Changing a nanobody against a Herbaspirillum chemotaxis protein

The target is a chemotaxis protein from Herbaspirillum, possibly a single domain of it.

Target sequence: MNLADAITKHAGWKVKLRTAIRRKAPVDAASIAQDNCCELGQWLHGEGRISYGSKPEFEAVVECHKQFHVEAGKVAALINAGQFDEAEKSLGSDGAYNAASNAVCTEILHLRQAVG

Starting nanobody, numbered sequentially along the chain: QVQLVESGGGSVQAGGSLRLSCAASGSIFSTYLMGWYRQAPGKQRELVAAIENPRIIIYADFVKGRFTISRDNAKNTVYLQMNSLKPEDTAVYYCKATYISPSRRRRRYAYWGQGTQVTVSS

This is the structural model for those sequences.
Amino acid sequence: MNLADAITKHAGWKVKLRTAIRRKAPVDAASIAQDNCCELGQWLHGEGRISYGSKPEFEAVVECHKQFHVEAGKVAALINAGQFDEAEKSLGSDGAYNAASNAVCTEILHLRQAVG
Amino acid sequence: QVQLVESGGGSVQAGGSLRLSCAASGSIFSTYLMGWYRQAPGKQRELVAAIENPRIIIYADFVKGRFTISRDNAKNTVYLQMNSLKPEDTAVYYCKATYISPSRRRRRYAYWGQGTQVTVSS
């Protein structure tokens, strides 16, 4: 996996969650909340750590990615509980999901700059 | 079928505390999304807090750190610790269990308790 692919894969989460809201379809909140089940998470806990684990920018990506999955898990739980308006609020520009998502993108870009 | 029995409601003065409990029947409690909802007279039922596991806990904005949801899977019980209670918290509080079937067609099943009254006086 490369870091440009990581940003693209990360952006796909919002589409998945909005689709589930639109369809009122349950999702697997426990899996969504885990930071080691997506492609970026697997890379961060595997090859990425071997390659870049000594860099502070790498640890910053790990931490914000973990927090992002906490917020994604909360959106998933809201979807499963039928709280679609609150789920949509979190995905909105002022929502906690959106803030956590932006932090992941920011820290991936910092890591790209650090590794050249 | 899942049955939910709430307890711990009552009357308190503003600033006081109450602890609500919801005991659930059933052998797969640990798989449920457990939640507390409330309904004041003339208002719609609204989410207060929900918990699936320690990583997935949700509070409504109006809670502002005053309430804590927790669960004890060994006792099949979910709790709502309510501190710094305000008259605006006066409502019937309902426990809800949501089960999502594990199949690819994931179906949502919801079970509600009977409700317990919380009254907060000035």

Nothing here is measured experimentally; both the structures and the effects on binding are computational predictions.

The first mutant is I100G+R106Q+R108S, all in the binder's CDR3 loop. I100 rests against target P26 and N80, while R106 lies on target P26 and V27 and forms a salt bridge with D28. R108 touches target P26 and N80 and hydrogen-bonds to the backbone of K24, I79 and N80. In this mutant, the binder's predicted hold on the target is far weaker, and the starting design stays. No reliable bound arrangement emerges. Shortening three side chains probably strips away much of the loop's grip, though their shares cannot be separated.

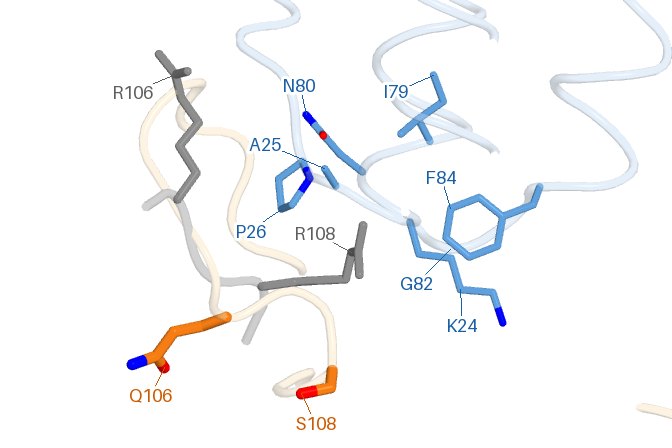
R108S and R106Q are overlaid on the earlier pose near target K24, P26, I79 and N80, with old side chains gray, new ones orange and target residues blue. These views use one predicted model apiece and draw its polar contacts as dashes; the text follows the consensus of the predictions, so the two can differ.

I58V changes a CDR2 isoleucine that sits against K74, A77 and L78 on a target helix. It is a predicted gain for binding and becomes the best design so far. Valine keeps target K74 and L78 but no longer reaches A77. A lost contact does not explain a gain; perhaps the smaller branched side chain settles against the helix more easily.

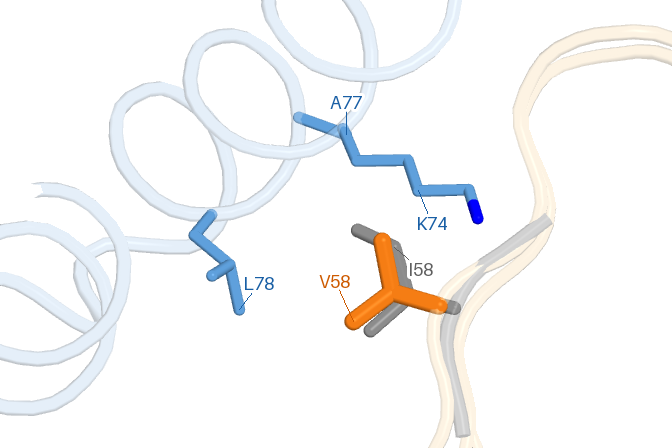
I58V is shown beside target K74, A77 and L78.

Next comes L33S+R55Y+V58I. In CDR1, L33 covers target A77, N80 and A81; in CDR2, R55 grazes target Q34 and V70, and V58 meets target K74 and L78. After these changes, the binder is expected to bind far more loosely, and none is kept. S33 only brushes target A81, Y55 finds no lasting partner, and I58 regains target A77. Binder Y37 gains a hydrogen bond to target Q83, while R106 loses its salt bridge. Removing the leucine's nonpolar surface and undoing I58V may both contribute.

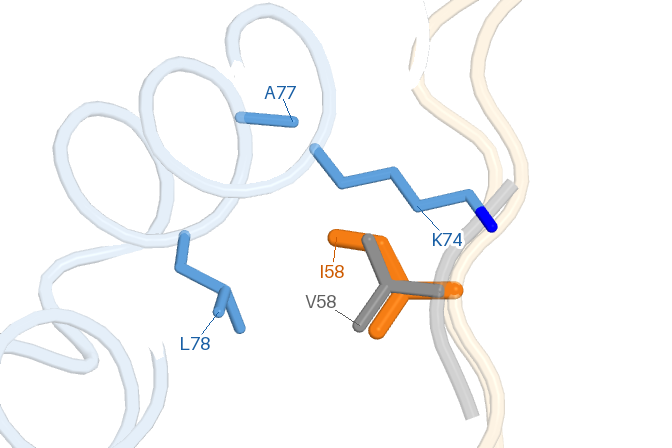
V58I is shown with target K74, A77 and L78.

In E52L+R55Q+R105N, the old residues have little contact. E52 skims target A29, A30, A77 and N80, R55 grazes target Q34 and V70, and R105 has no stable partner. Given these changes, the binder is predicted to bind the target better, and all three carry forward. L52 nestles against target A29 and A30, Q55 lightly touches target V70 and K74, and N105 stays free. Binder I56 shifts from target A29 toward V70, G73 and K74, and R108 loses its bond to target K24. Leucine plausibly suits the alanine patch better than a charged glutamate, but its effect is not isolated.

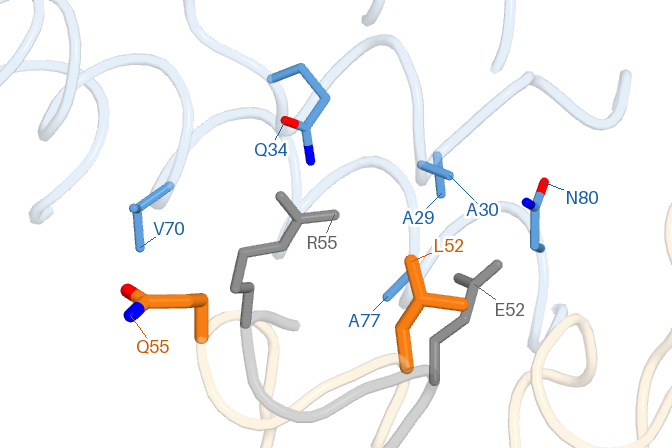
E52L and R55Q are shown near target A29, A30, Q34 and V70.

I57V+R106F+R107T alters R106, which contacts target P26 and V27 and pairs with D28, along with I57 and R107, which just reach target K74 and P26 respectively. Introducing them lowers the predicted affinity, so they are dropped. F106 leans on target D28, V57 still grazes target K74, and T107 makes no lasting contact. Binder K96 also loses its hydrogen bond to target A81. The missing salt bridge is one likely cost, since phenylalanine offers aspartate no opposite charge.

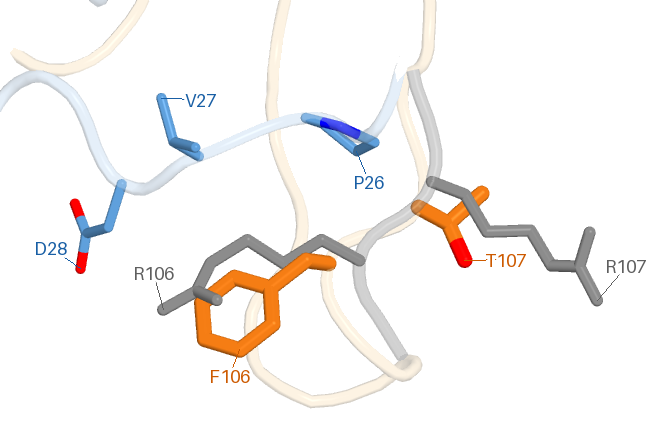
R106F and R107T are shown by target P26, V27 and D28.

N53S+K96N replaces N53, which has no stable target contact, and K96, which hydrogen-bonds to the backbone of target A81. In this mutant, the binder's modelled hold is stronger, making it the best design so far. Neither new residue steadily touches the target, so contacts do not explain the gain. Shielding the lysine's charge from water may have cost more than its hydrogen bond returned, or either change may affect loop shape.

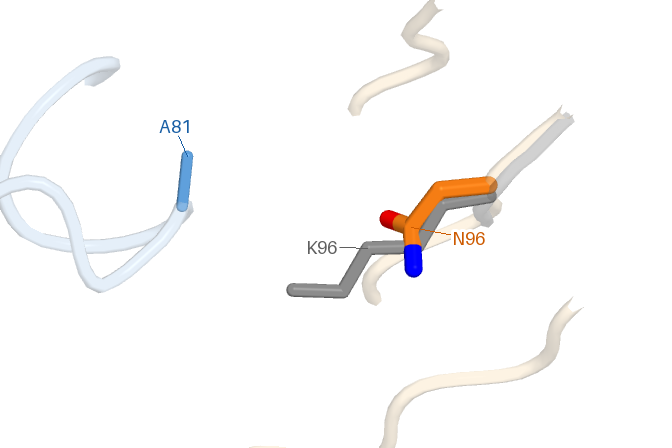
K96N is shown near target A81.

R106F now comes alone, replacing an arginine that at this stage lies along target P26, V27 and D28. It is a predicted loss for binding, and arginine stays. The ring keeps target P26 and V27 but misses D28, suggesting that nonpolar contact alone cannot replace a long, positive side chain beside this acidic residue.

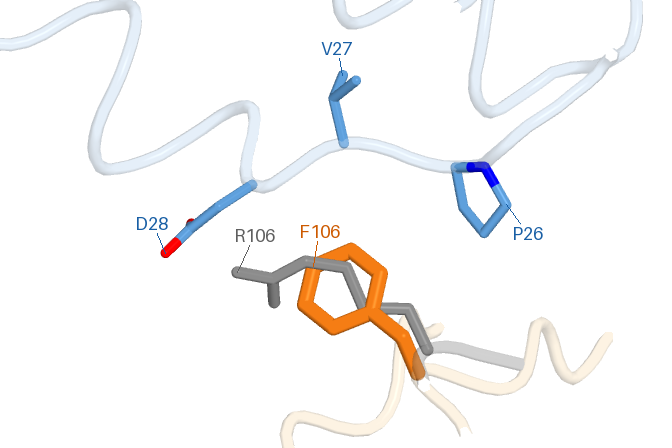
R106F is shown against target P26, V27 and D28.

L33Y+R106T+R108G spans two loops. L33 covers target A77, N80 and A81, R106 follows target P26 through D28, and R108 rests on target N80 and bonds to its backbone. After these changes, the binder is expected to bind much more loosely, and the mutant is discarded. It cannot be placed on the target with confidence. Tyrosine may crowd the helix, while threonine and glycine lack the arginines' reach.

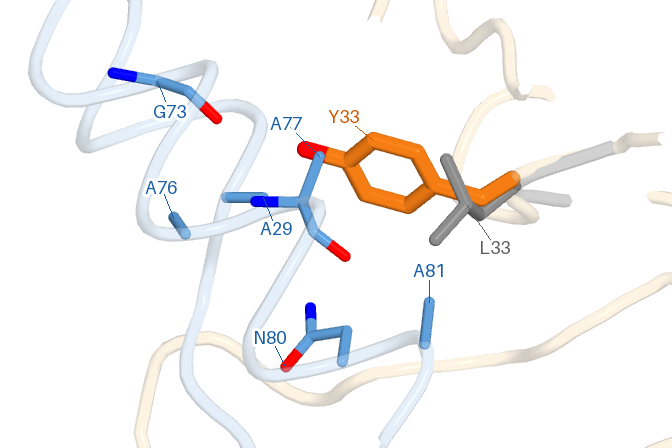
L33Y is overlaid on the earlier pose near target A77, N80 and A81.

I100V trims the isoleucine that touches target P26 and N80. Given this change, the binder is predicted to bind about as well as before, and the best design so far keeps I100. Valine reaches both of the same partners, so the extra carbon appears to matter little in this setting.

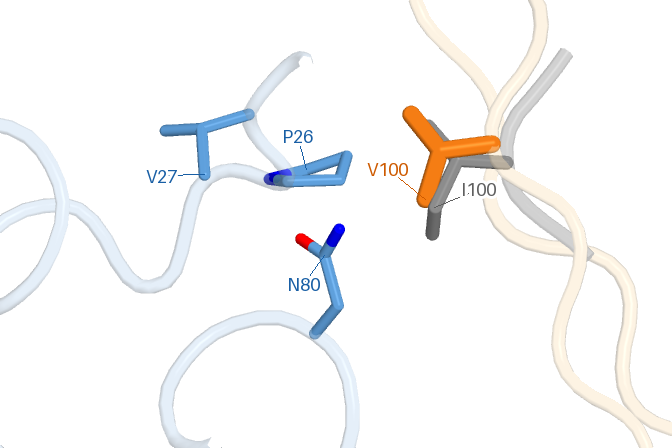
I100V is shown beside target P26, V27 and N80.

R106I puts a branched, nonpolar residue where arginine spans target P26, V27 and D28. Introducing it lowers the computed affinity, and it is not retained. Isoleucine meets only target P26, probably because it is too short to follow the loop.

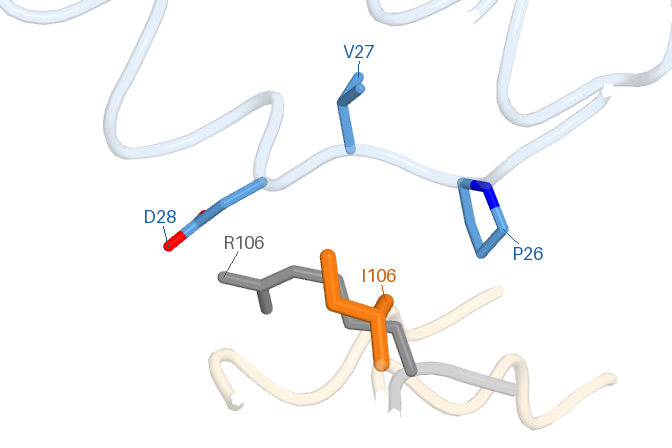
R106I is shown with target P26, V27 and D28.

R106Y places tyrosine at the same contact with target P26, V27 and D28. In this mutant, the predicted hold is weaker, and R106 remains. Tyrosine also touches only target P26. Size and a polar tip are apparently not enough, which points to arginine's flexibility, its charge or both.

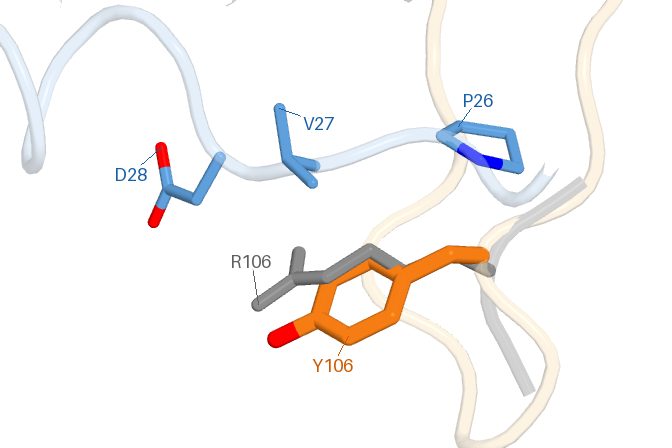
R106Y is shown near target P26, V27 and D28.

V58N+I100V+R106V changes the contacts of V58 with target K74 and L78, of I100 with target P26 and N80, and of R106 with target P26 through D28. The combination is a large predicted loss for binding and is set aside. No dependable bound structure results. Since I100V alone is tolerated, suspicion falls on a polar asparagine beside target L78 and on the shortened residue 106, though the changes may interact.

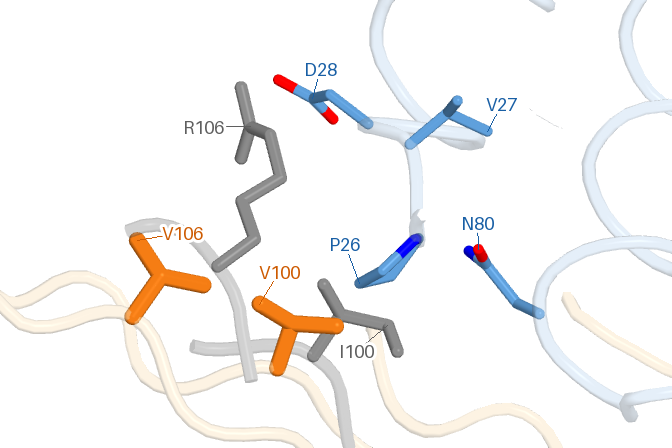
R106V and I100V are overlaid on the earlier pose by target P26, V27, D28 and N80.

F29S replaces a CDR1 phenylalanine that has no lasting contact with the target. After F29S, the binder is expected to bind much as before, and the change is not adopted. Serine also stays clear of the target, which probably accounts for the lack of effect.

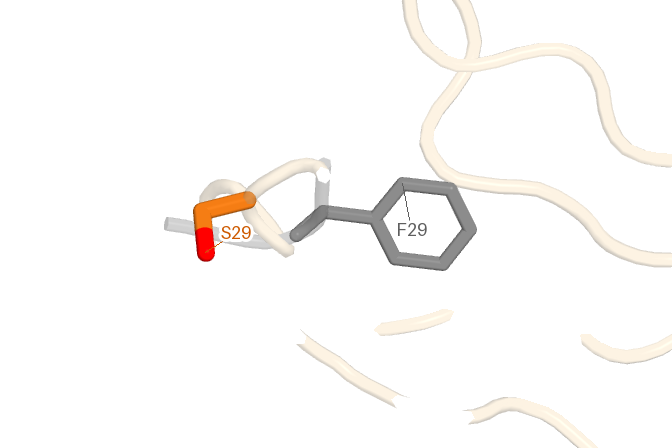
F29S is shown with the old binder overlaid on the new pose and no target residue near enough to draw.

I56F changes a CDR2 isoleucine tucked among target A33, V70, G73 and K74. Given phenylalanine here, the binder is predicted to bind far worse, so I56 stays. The mutant's placement is too uncertain for its contacts to be read. Small alanine and glycine residues let a partner approach the helices closely, and a rigid ring probably does not fit the space that isoleucine fills.

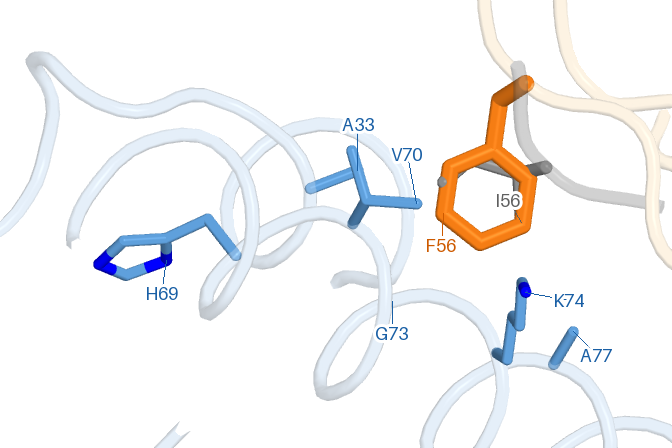
I56F is shown among target A33, V70, G73 and K74.

L33H+I56Y+R108Q replaces L33 on target A77, N80 and A81, I56 among target A33, V70, G73 and K74, and R108 at target N80. Introducing these changes sharply lowers the predicted affinity, and none carries forward. There is no trustworthy pose to inspect. Tyrosine may cause the crowding suspected for I56F, but the other two changes could also contribute.

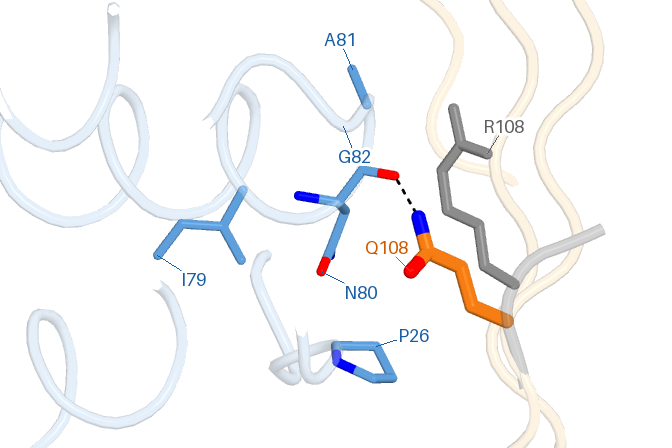
R108Q is shown near target P26, I79, N80 and A81.

N96K+I100V restores lysine where N96 makes no steady contact, and shortens I100 against target P26 and N80. In this mutant, the modelled hold is weaker, and the best design so far stands. V100 keeps both partners, while K96 only brushes target A81 without its former hydrogen bond. This fits the idea that lysine is unfavorable at 96, although valine may share the cost.

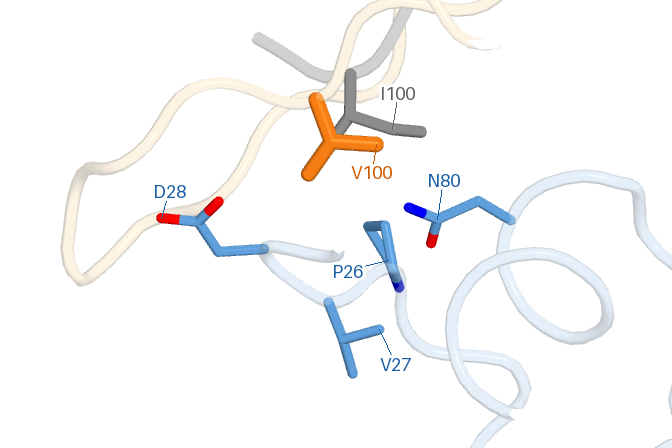
I100V is shown with target P26, V27, D28 and N80.

F29S+I100V combines changes at F29, which has no stable target partner, and I100, which meets target P26 and N80. The pair is a predicted loss for binding and is dropped, although each alone is about neutral. S29 stays free and V100 keeps its partners, but binder R106 loses contact with target D28. Small shifts in the loops may add up, so separately tolerated changes need checking together.

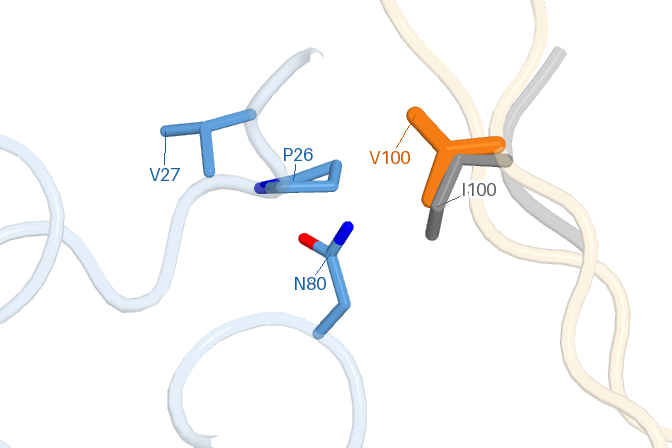
I100V is shown next to target P26, V27 and N80.

R106L+R108Q replaces the arginine along target P26, V27 and D28 and the arginine bonded to the backbone of target N80. After these changes, the binder is expected to bind more loosely, and both arginines stay. Q108 preserves the backbone bond and touches target P26, and binder T31 picks up target A30, but L106 reaches only target V27. Reduced coverage of that loop is the likelier cause, in line with the single changes at 106.

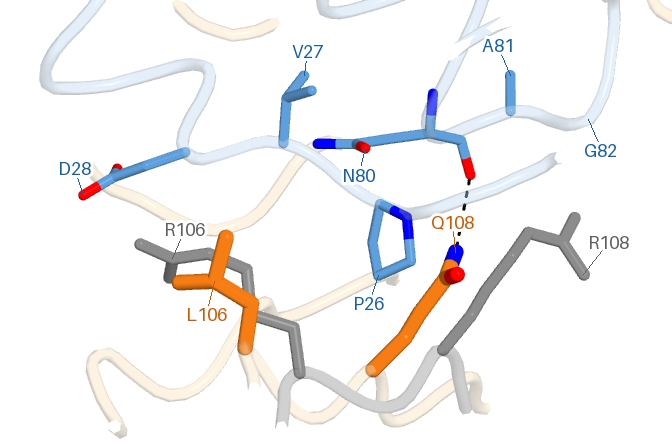
R108Q and R106L are shown by target P26, V27, D28 and N80.

L33H puts histidine where leucine covers target A77, N80 and A81. Given this change, the binder is predicted to bind far worse, and leucine is retained. H33 makes no stable contact, and the binder shifts on the target. Its framework residues Y37 and R45 now meet target A81 and Q83 respectively, L47 moves from target Q83 to K74, and I56 loses target V70 and G73. A polar ring seems poorly suited to this alanine-rich surface, and the new contacts apparently do not compensate.

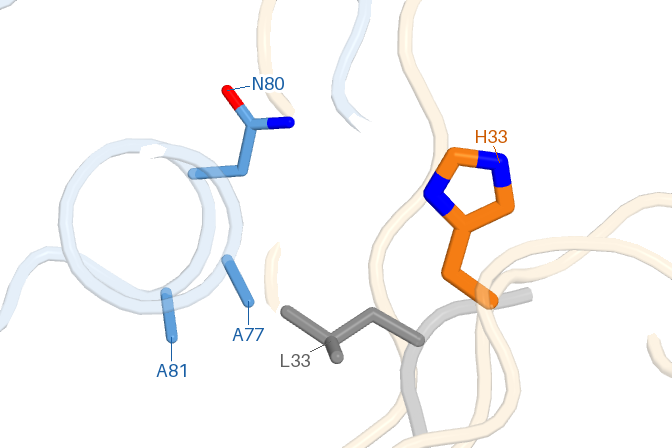
L33H is shown beside target A77, N80 and A81.

The best design overall carries E52L+N53S+R55Q+I58V+K96N+R105N. It is predicted to bind far better than the starting nanobody, and its interface is modelled with confidence.

Final sequence: QVQLVESGGGSVQAGGSLRLSCAASGSIFSTYLMGWYRQAPGKQRELVAAILSPQIIVYADFVKGRFTISRDNAKNTVYLQMNSLKPEDTAVYYCNATYISPSRNRRRYAYWGQGTQVTVSS

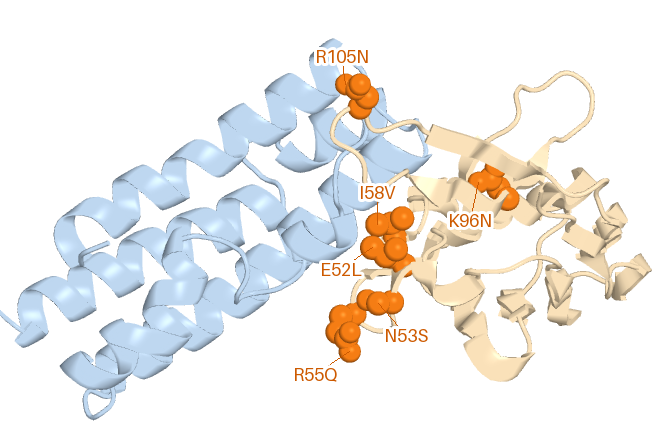
The final complex is shown with the target pale blue, the binder pale orange and the side chains that differ from the start as orange spheres.

Against this target, the predictions favor compact, aliphatic side chains facing the helices. Binder L33 covers target A77, N80 and A81, I56 fits among target A33, V70, G73 and K74, and V58 does better than isoleucine against target K74 and L78. L52 adds contact with target A29, though it is favored only as part of a group, as is the uncharged N96. In the framework, L47 meets target Q83, and D61 forms a salt bridge with target K89 while lying near the like-charged E86; neither binder position is varied.

In CDR3, the predictions favor arginine at 106 along target P26, V27 and D28, a branched nonpolar residue at 100 against target P26 and N80, and probably a side chain at 108 that can hydrogen-bond to the backbone of target N80. They argue against histidine at 33, an aromatic ring at 56, aromatic or shorter nonpolar replacements at 106, and shortening several CDR3 contact residues at once.